# Fitting a nanobody to ribosomal protein S2

How do you grip a surface that mixes small hydrophobic patches with charged side chains? Our site, on 30S ribosomal protein S2 from Staphylococcus aureus, is mostly helical, with alanines and a methionine set among lysines and acidic residues. A binder must cover the greasy parts without stranding the polar ones.

Target sequence: MAQSSGFQGLAGPRGAPDDLKKLTGVSGAIEKKFNDLGIFHYWQLAELNHDTAHQIGEEVGLPSRADGWVAQAKAMTAEAE

Starting nanobody: QVQLQESGGGLVQAGGSLRLSCAASGRTSSIYAMGWFRQAPGKEREFVAAIGLRRGGTNYADSVKGRFTISRDNAKNTVYLQMNSLKPEDTAVYYCAAILRLSSGTYGTYWGQGTQVTVSS

Co-folded model of the target and the binder:
């Protein structure tokens, strides 16, 4: 089993950052917390496994929303092109 | 407000198949995508599959790739999850999710009540 602390964010956005405030419950303050963790893009959220998504939810202070964010990010990625 | 109704769960032998359905009703015009999550006893809810409304793009969890297929009937606002080659590890309550794009430009998620899938060895 992989270690529970496997997430590695980006040092900065790759191109224009995505507007994470479009995700449920993400204010500017929560977006800053995502950005501090190296999360700038929907695809980064879309790739999270279950354990990592909940850890990130706890880190930003909204642990109950993590499943919703992953669902939203995966849907956005599926429709992107 | 959107209501989601799952169906198609049940008891099946390992190696068997089931097809889940999720019908959306209510204010369905803002639904952007639909998908499935599952929760096994004592585990946290995990992603299974999603499909987009515009392009029909799909995403699958690695654990189900090649075995599960998500599809959508846009006219009926219904998504289906065809589950083949079922394993005891697939035993869970399967929840339908609808992802809405709201008029503010933000997104919301609605969850169904869940349908039990039990795979016996």
């Amino acid at each position: 089993m992989a270690q529970s602390s496997g997430f590695q964010g980006l040092a900065g956005p790759r191109g224009a950052p995505d507007d994470l405030k479009k995700l449920t419950g993400v204010s500017g303050a929560i977006e800053k917390k995502f950005n501090d963790l190296g999360i700038f893009h929907y695809w980064q959220l879309a790739e999270l496994n279950h354990d990592t998504a909940h850890q990130i939810g706890e880190e930003v202070g909204l642990p109950s929303r993590a499943d919703g964010w992953v669902a939203q990010a995966k849907a956005m990625t599926a429709e992107a092109e | 407000q959107v209501q989601l109704q799952e169906s198609g769960g049940g008891l099946v032998q390992a190696g068997g198949s089931l097809r889940l359905s999720c019908a959306a009703s209510g204010r369905t015009s803002s639904i952007y995508a639909m998908g499935w999550f599952r929760q096994a006893p004592g585990k946290e809810r995990e992603f299974v599959a999603a499909i987009g409304l515009r392009r029909g793009g799909t995403n699958y969890a690695d654990s189900v790739k090649g075995r599960f297929t998500i599809s959508r009937d846009n006219a009926k606002n219904t998504v289906y999850l065809q589950m083949n080659s079922l394993k005891p590890e697939d035993t869970a309550v399967y929840y339908c999710a609808a992802i809405l794009r709201l008029s503010s430009g933000t997104y919301g998620t609605y969850w169904g009540q869940g349908t039990q899938v039990t795979v016996s060895s």

None of these binders has been made or tested; all structures and outcomes are computed. Numbering runs sequentially along each chain, without an antibody scheme. Substitutions always belong to the binder, and each candidate is built on and compared with the running best, initially the starting nanobody.

## 1. What does Y32V+T106G+T109V do to affinity?

Result: It lowers predicted affinity. Y32 in CDR1 covers target A75, M76 and E79, while in CDR3, T106 rests on target K22 and T109 hydrogen-bonds to target Q72. The replacements reduce reach and remove that hydroxyl, plausibly explaining why no reliable complex emerges.

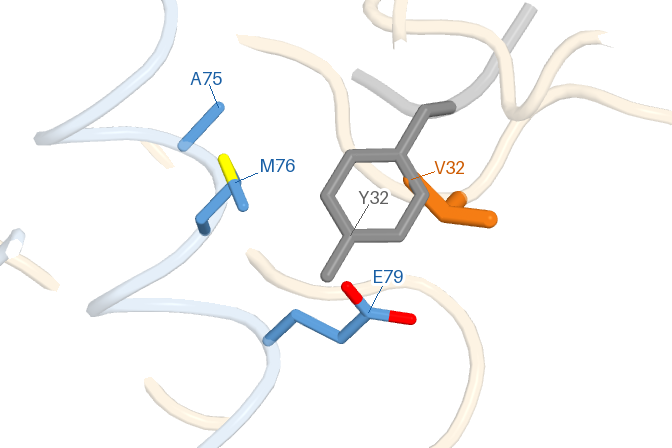
Y32V beside target A75, M76 and E79, with the old side chain gray, the new one orange and target residues blue. Here and below, any dashes link polar atoms that lie close in one sampled model; some don't hold up in repeat predictions, and the text doesn't count them.

## 2. Does G57L+G105E+T109L affect binding?

Result: It seems to: predicted binding weakens, and the placement is uncertain. Both glycines, in CDR2 and CDR3, only graze the target. Leucine cannot reproduce T109's side-chain hydrogen bond to target Q72, though any of the three could be responsible.

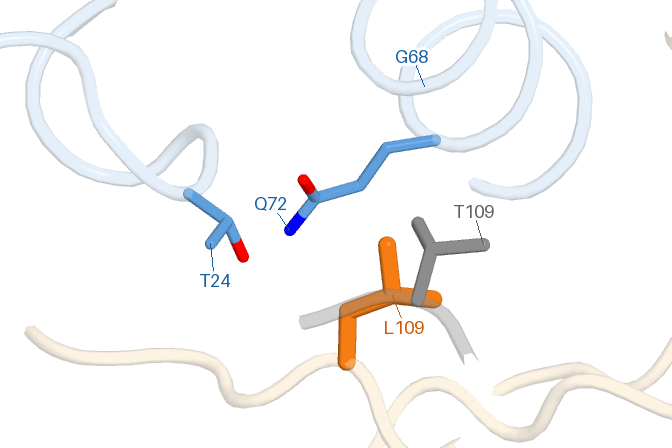
T109L with target T24, G68 and Q72.

## 3. Does G52R+G57V+G108V compromise binding or help it?

Result: Modelled binding is compromised, with no dependable pose. G52 and G57 skim target E79, and G108 skims target T24 and Q72. Glycine permits tight turns, so larger residues may distort these loops.

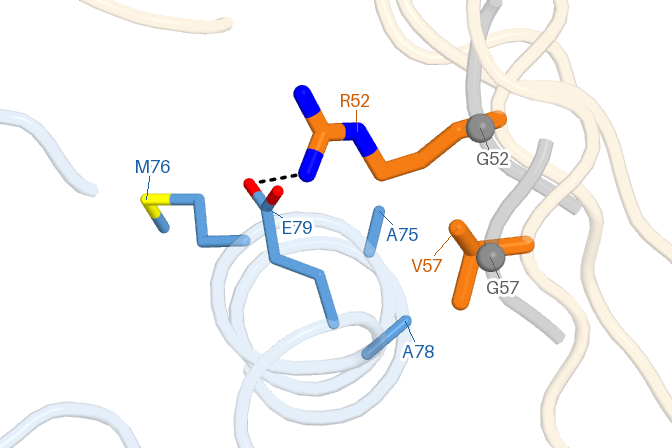
G52R and G57V near target A75, M76, A78 and E79.

## 4. How does R54K+R55A+Y107S change affinity?

Result: It probably lowers it, and the model finds no convincing arrangement. Both CDR2 arginines bond to target E79 through their backbones, and R55 also contacts target E81. Y107 in CDR3 lies against target K22, Q72 and M76, a span serine is unlikely to cover.

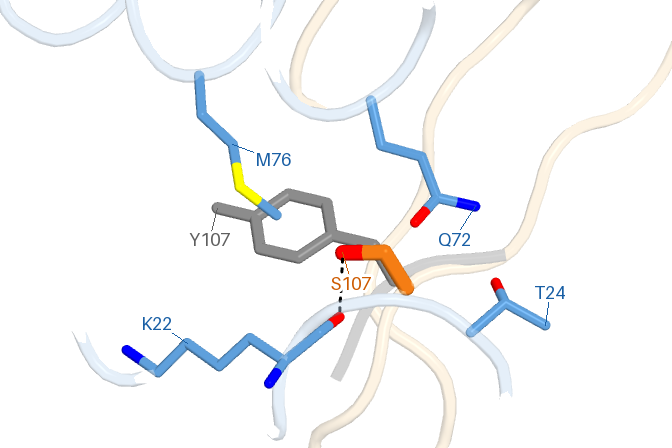
Y107S among target K22, T24, Q72 and M76.

## 5. How does G52Y+L53Y+T109Q compare with the running best?

Result: It falls short in predicted affinity, without a trustworthy pose. Two rings may crowd CDR2, where G52 and L53 only brush target E79. Glutamine stays polar but may overshoot T109's partner, target Q72.

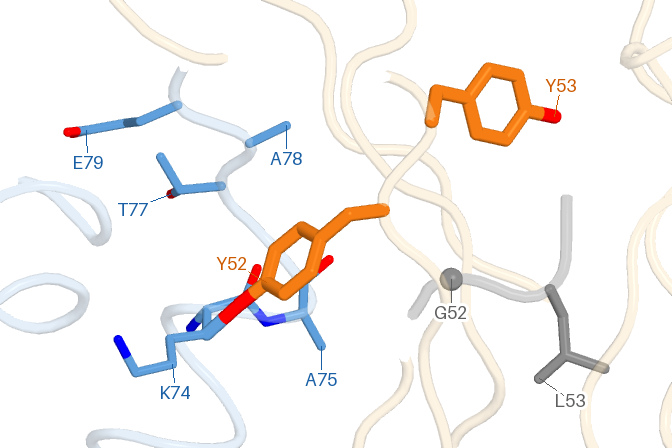
G52Y and L53Y beside target K74, A75, T77, A78 and E79.

## 6. What does L53I+G56Y+G57S do to affinity?

Result: It lowers computed affinity and leaves the docking unresolved. L53 and G57 have little target contact, but G56's backbone hydrogen-bonds to target E79. Replacing both glycines could disturb the turn presenting that bond.

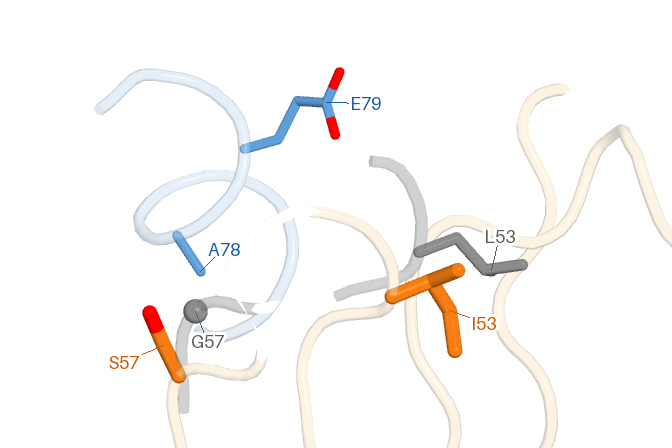
G57S and L53I near target A78 and E79.

## 7. Does Y32A+Y107M+G108S affect binding?

Result: Apparently so: modelled binding weakens, and no pose is credible. Both tyrosines pack against target M76, so losing both rings may uncover this hydrophobic patch. The peripheral G108's contribution is unclear.

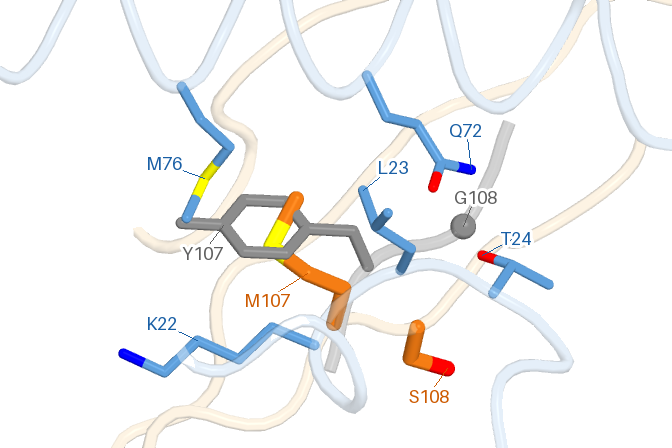
Y107M and G108S with target K22, L23, T24, Q72 and M76.

## 8. Does A33K+L53F+I99V compromise binding or help it?

Result: Predicted binding suffers, with no secure placement. A33 in CDR1 sits on target A75, and I99 in CDR3 covers target A71, Q72 and A75. Lysine may force charge into this snug patch while valine underfills it; phenylalanine adds bulk at the margin.

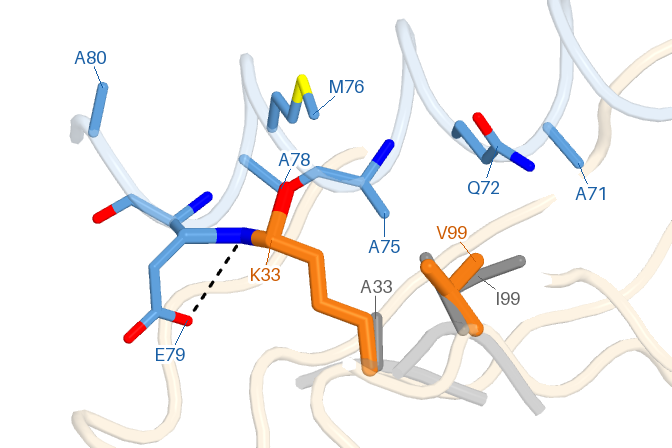
A33K and I99V facing target A71, Q72, A75, M76 and A78 through A80.

## 9. How does R54I+N59I+T106A change affinity?

Result: It raises predicted affinity greatly and becomes the running best. In CDR2, N59's hydrogen bond to the target K74 backbone gives way to I59 packing against target K74, T77 and A78. I54 keeps its backbone bond to target E79 and adds packing there, whereas A106 nearly loses target K22.

Elsewhere, T109 gains contact with target G68 and W111 with target A71, while Y32 loses target M76. Better hydrophobic coverage is a plausible explanation, since even lysine and glutamate have greasy stems, but no substitution is isolated.

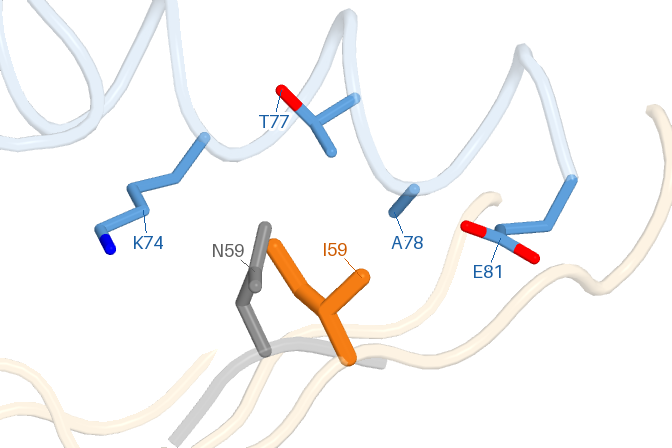
N59I with target K74, T77, A78 and E81.

## 10. How does G56A+T58N+I59T compare with the running best?

Result: It falls far short in predicted affinity, with no reliable pose. G56 and T58 hardly meet the target here. Threonine is smaller and more polar than I59, and probably covers target K74, T77 and A78 less well.

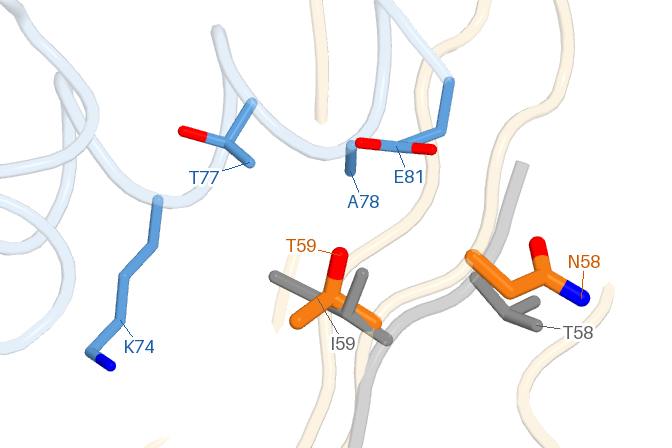
I59T and T58N near target K74, T77, A78 and E81.

## 11. What does Y32T+L53S+I59N do to affinity?

Result: It sharply lowers computed affinity, leaving the placement uncertain. Y32's ring over target A75 and E79 goes, as does I59's hydrophobic side chain. L53 now bonds to target E79 through its backbone, which serine could in principle still do.

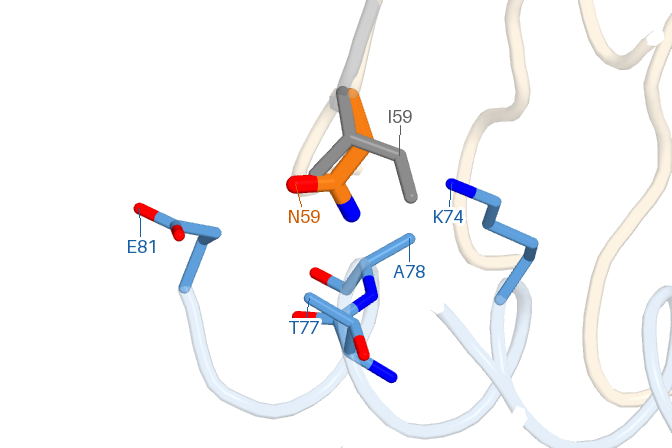
I59N, laid onto the earlier design's pose, beside target K74, T77, A78 and E81.

## 12. Does R55T+I59L+A106I affect binding?

Result: It seems to: predicted binding improves, making this the running best. T55 keeps R55's backbone bond to target E79 and adds bonds to that residue's backbone and side chain, a job suited to a short hydroxyl. L59 covers the same patch as I59, I106 restores packing on target K22, and Y32 regains target M76. The credit cannot be divided.

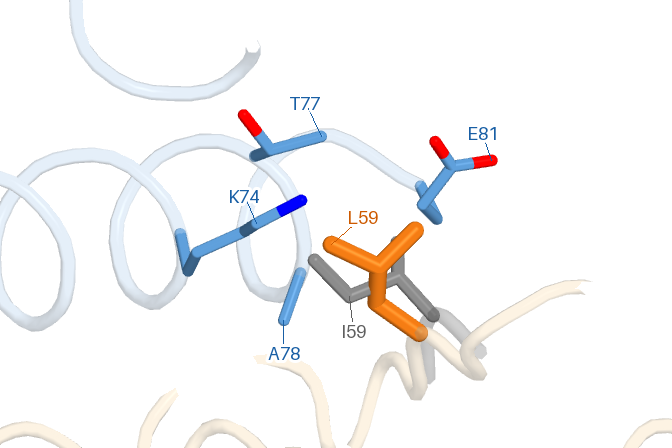
I59L against target K74, T77, A78 and E81.

## 13. Does G52L+L59M+I99V compromise binding or help it?

Result: Modelled binding is severely compromised, and no convincing complex forms. Leucine may crowd G52's place near target A78 and E79, and valine shortens I99's reach over target A71, Q72 and A75. Methionine keeps position 59 hydrophobic, so its effect is hard to infer.

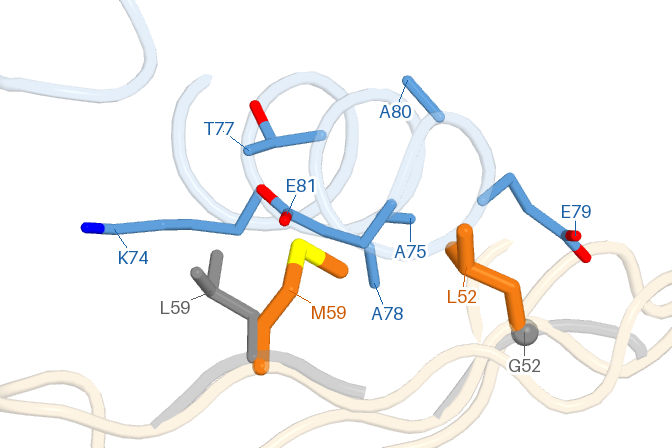
L59M and G52L, laid onto the earlier design's pose, near target K74, A75 and T77 through E81.

## 14. How does Y32V+T55R+L59N change affinity?

Result: It probably lowers it substantially, and no pose is dependable. The candidate gives up Y32's ring, T55's hydroxyl beside target E79 and L59's hydrophobic cover. Arginine's charge, attractive on paper beside a glutamate, does not rescue the combination.

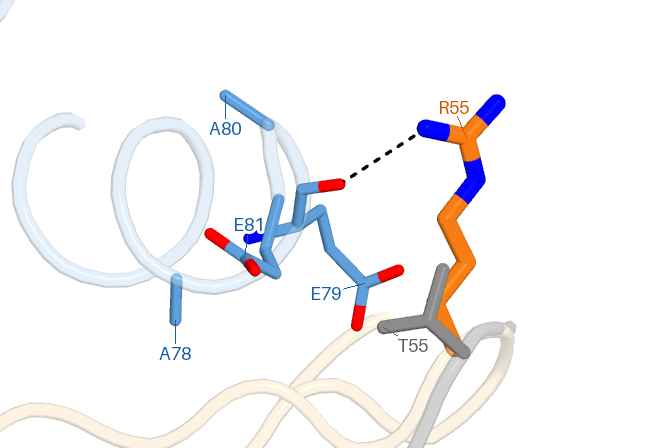
T55R near target A78, E79, A80 and E81.

## 15. How does Y107F+G108D+T109N compare with the running best?

Result: It outperforms it in predicted affinity and is carried forward. F107 keeps tyrosine's packing on target K22, Q72 and M76, and now pairs backbone to backbone with target T24 as well as K22, suggesting the hydroxyl is dispensable. N109 holds target Q72 but loses target G68, D108 stays peripheral, and T55 gains packing on target E79. These modest shifts do not clearly explain the gain.

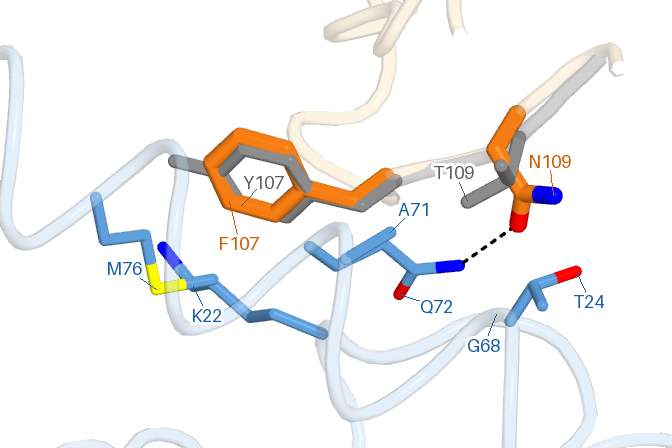
Y107F and T109N with target K22, T24, G68, A71, Q72 and M76.

## 16. What does I54R+I106T+N109Q do to affinity?

Result: It lowers predicted affinity steeply. R54 keeps the backbone bond to target E79 but loses the packing, while T106 still rests on target K22. Q109 touches target G68 instead of bonding to target Q72, perhaps because its extra carbon misplaces the amide.

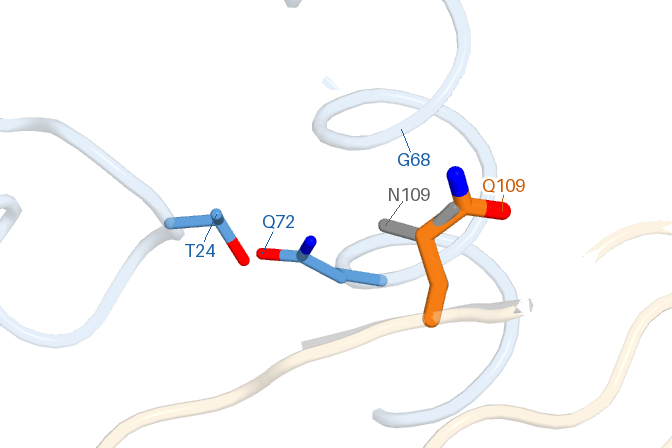
N109Q with target T24, G68 and Q72.

## 17. Does Y32S+I54R+I106G affect binding?

Result: Apparently so: computed binding weakens drastically, with no credible pose. The side chains removed pack on the target's A75, M76, E79 and K22, so lost hydrophobic coverage is a likely cause.

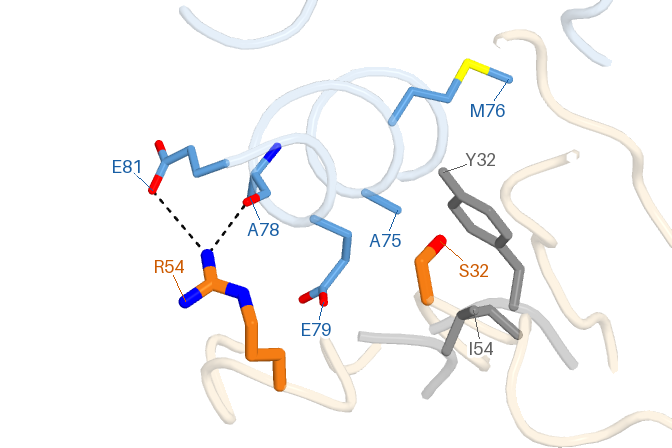
Y32S and I54R near target A75, M76, A78, E79 and E81.

## 18. Does I54R+T55S+F107P compromise binding or help it?

Result: Predicted binding is badly compromised, and the pose shifts. P107 retains packing and adds target L23, but loses the backbone pairing with target K22 and T24, keeping only a bond to the latter. Proline's missing amide hydrogen may contribute. R54 again stops packing on target E79, S55 loses a side-chain bond to it, and Y32 leaves target A75.

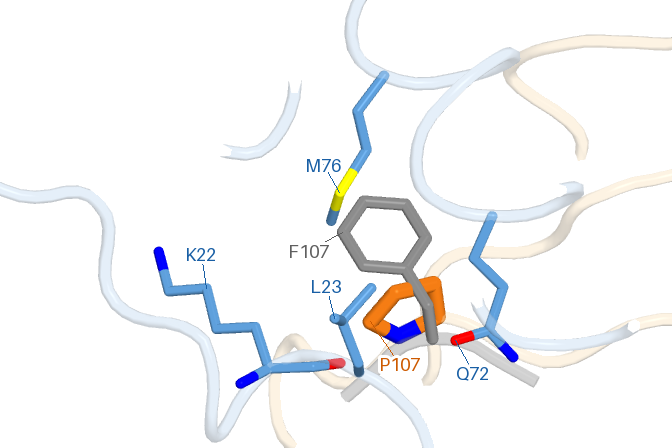
F107P among target K22, L23, Q72 and M76.

## What this target wants

Candidate 15 is the overall best, with a confidently modelled interface and far better predicted binding than the start. It carries R54I+R55T+N59L+T106I+Y107F+G108D+T109N.

Final sequence: QVQLQESGGGLVQAGGSLRLSCAASGRTSSIYAMGWFRQAPGKEREFVAAIGLITGGTLYADSVKGRFTISRDNAKNTVYLQMNSLKPEDTAVYYCAAILRLSSGIFDNYWGQGTQVTVSS

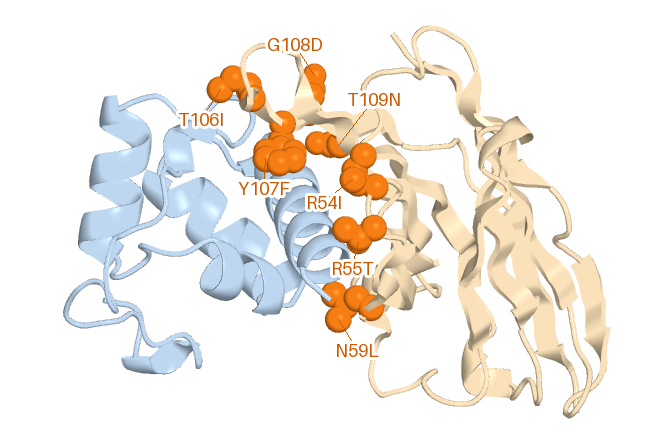
The final complex, with the target pale blue, the binder pale orange and side chains that differ from the start as orange spheres.

The predictions favor hydrophobic coverage anchored by close hydrogen bonds, though every inference comes from grouped substitutions. In CDR2, that means isoleucine at 54 and threonine at 55 around target E79, with leucine or isoleucine at 59 over target K74, T77 and A78. In CDR3, they favor isoleucine at 106 on target K22, an aromatic ring at 107 with its backbone free to pair, and asparagine or threonine at 109 for target Q72. Y32, A33 and I99 cover the helix around target A75, supported by framework F37, F47 and W111.

The predictions discourage shrinking Y32 or I99, enlarging the CDR2 glycines, returning arginine to 54, making 59 polar, or putting proline at 107.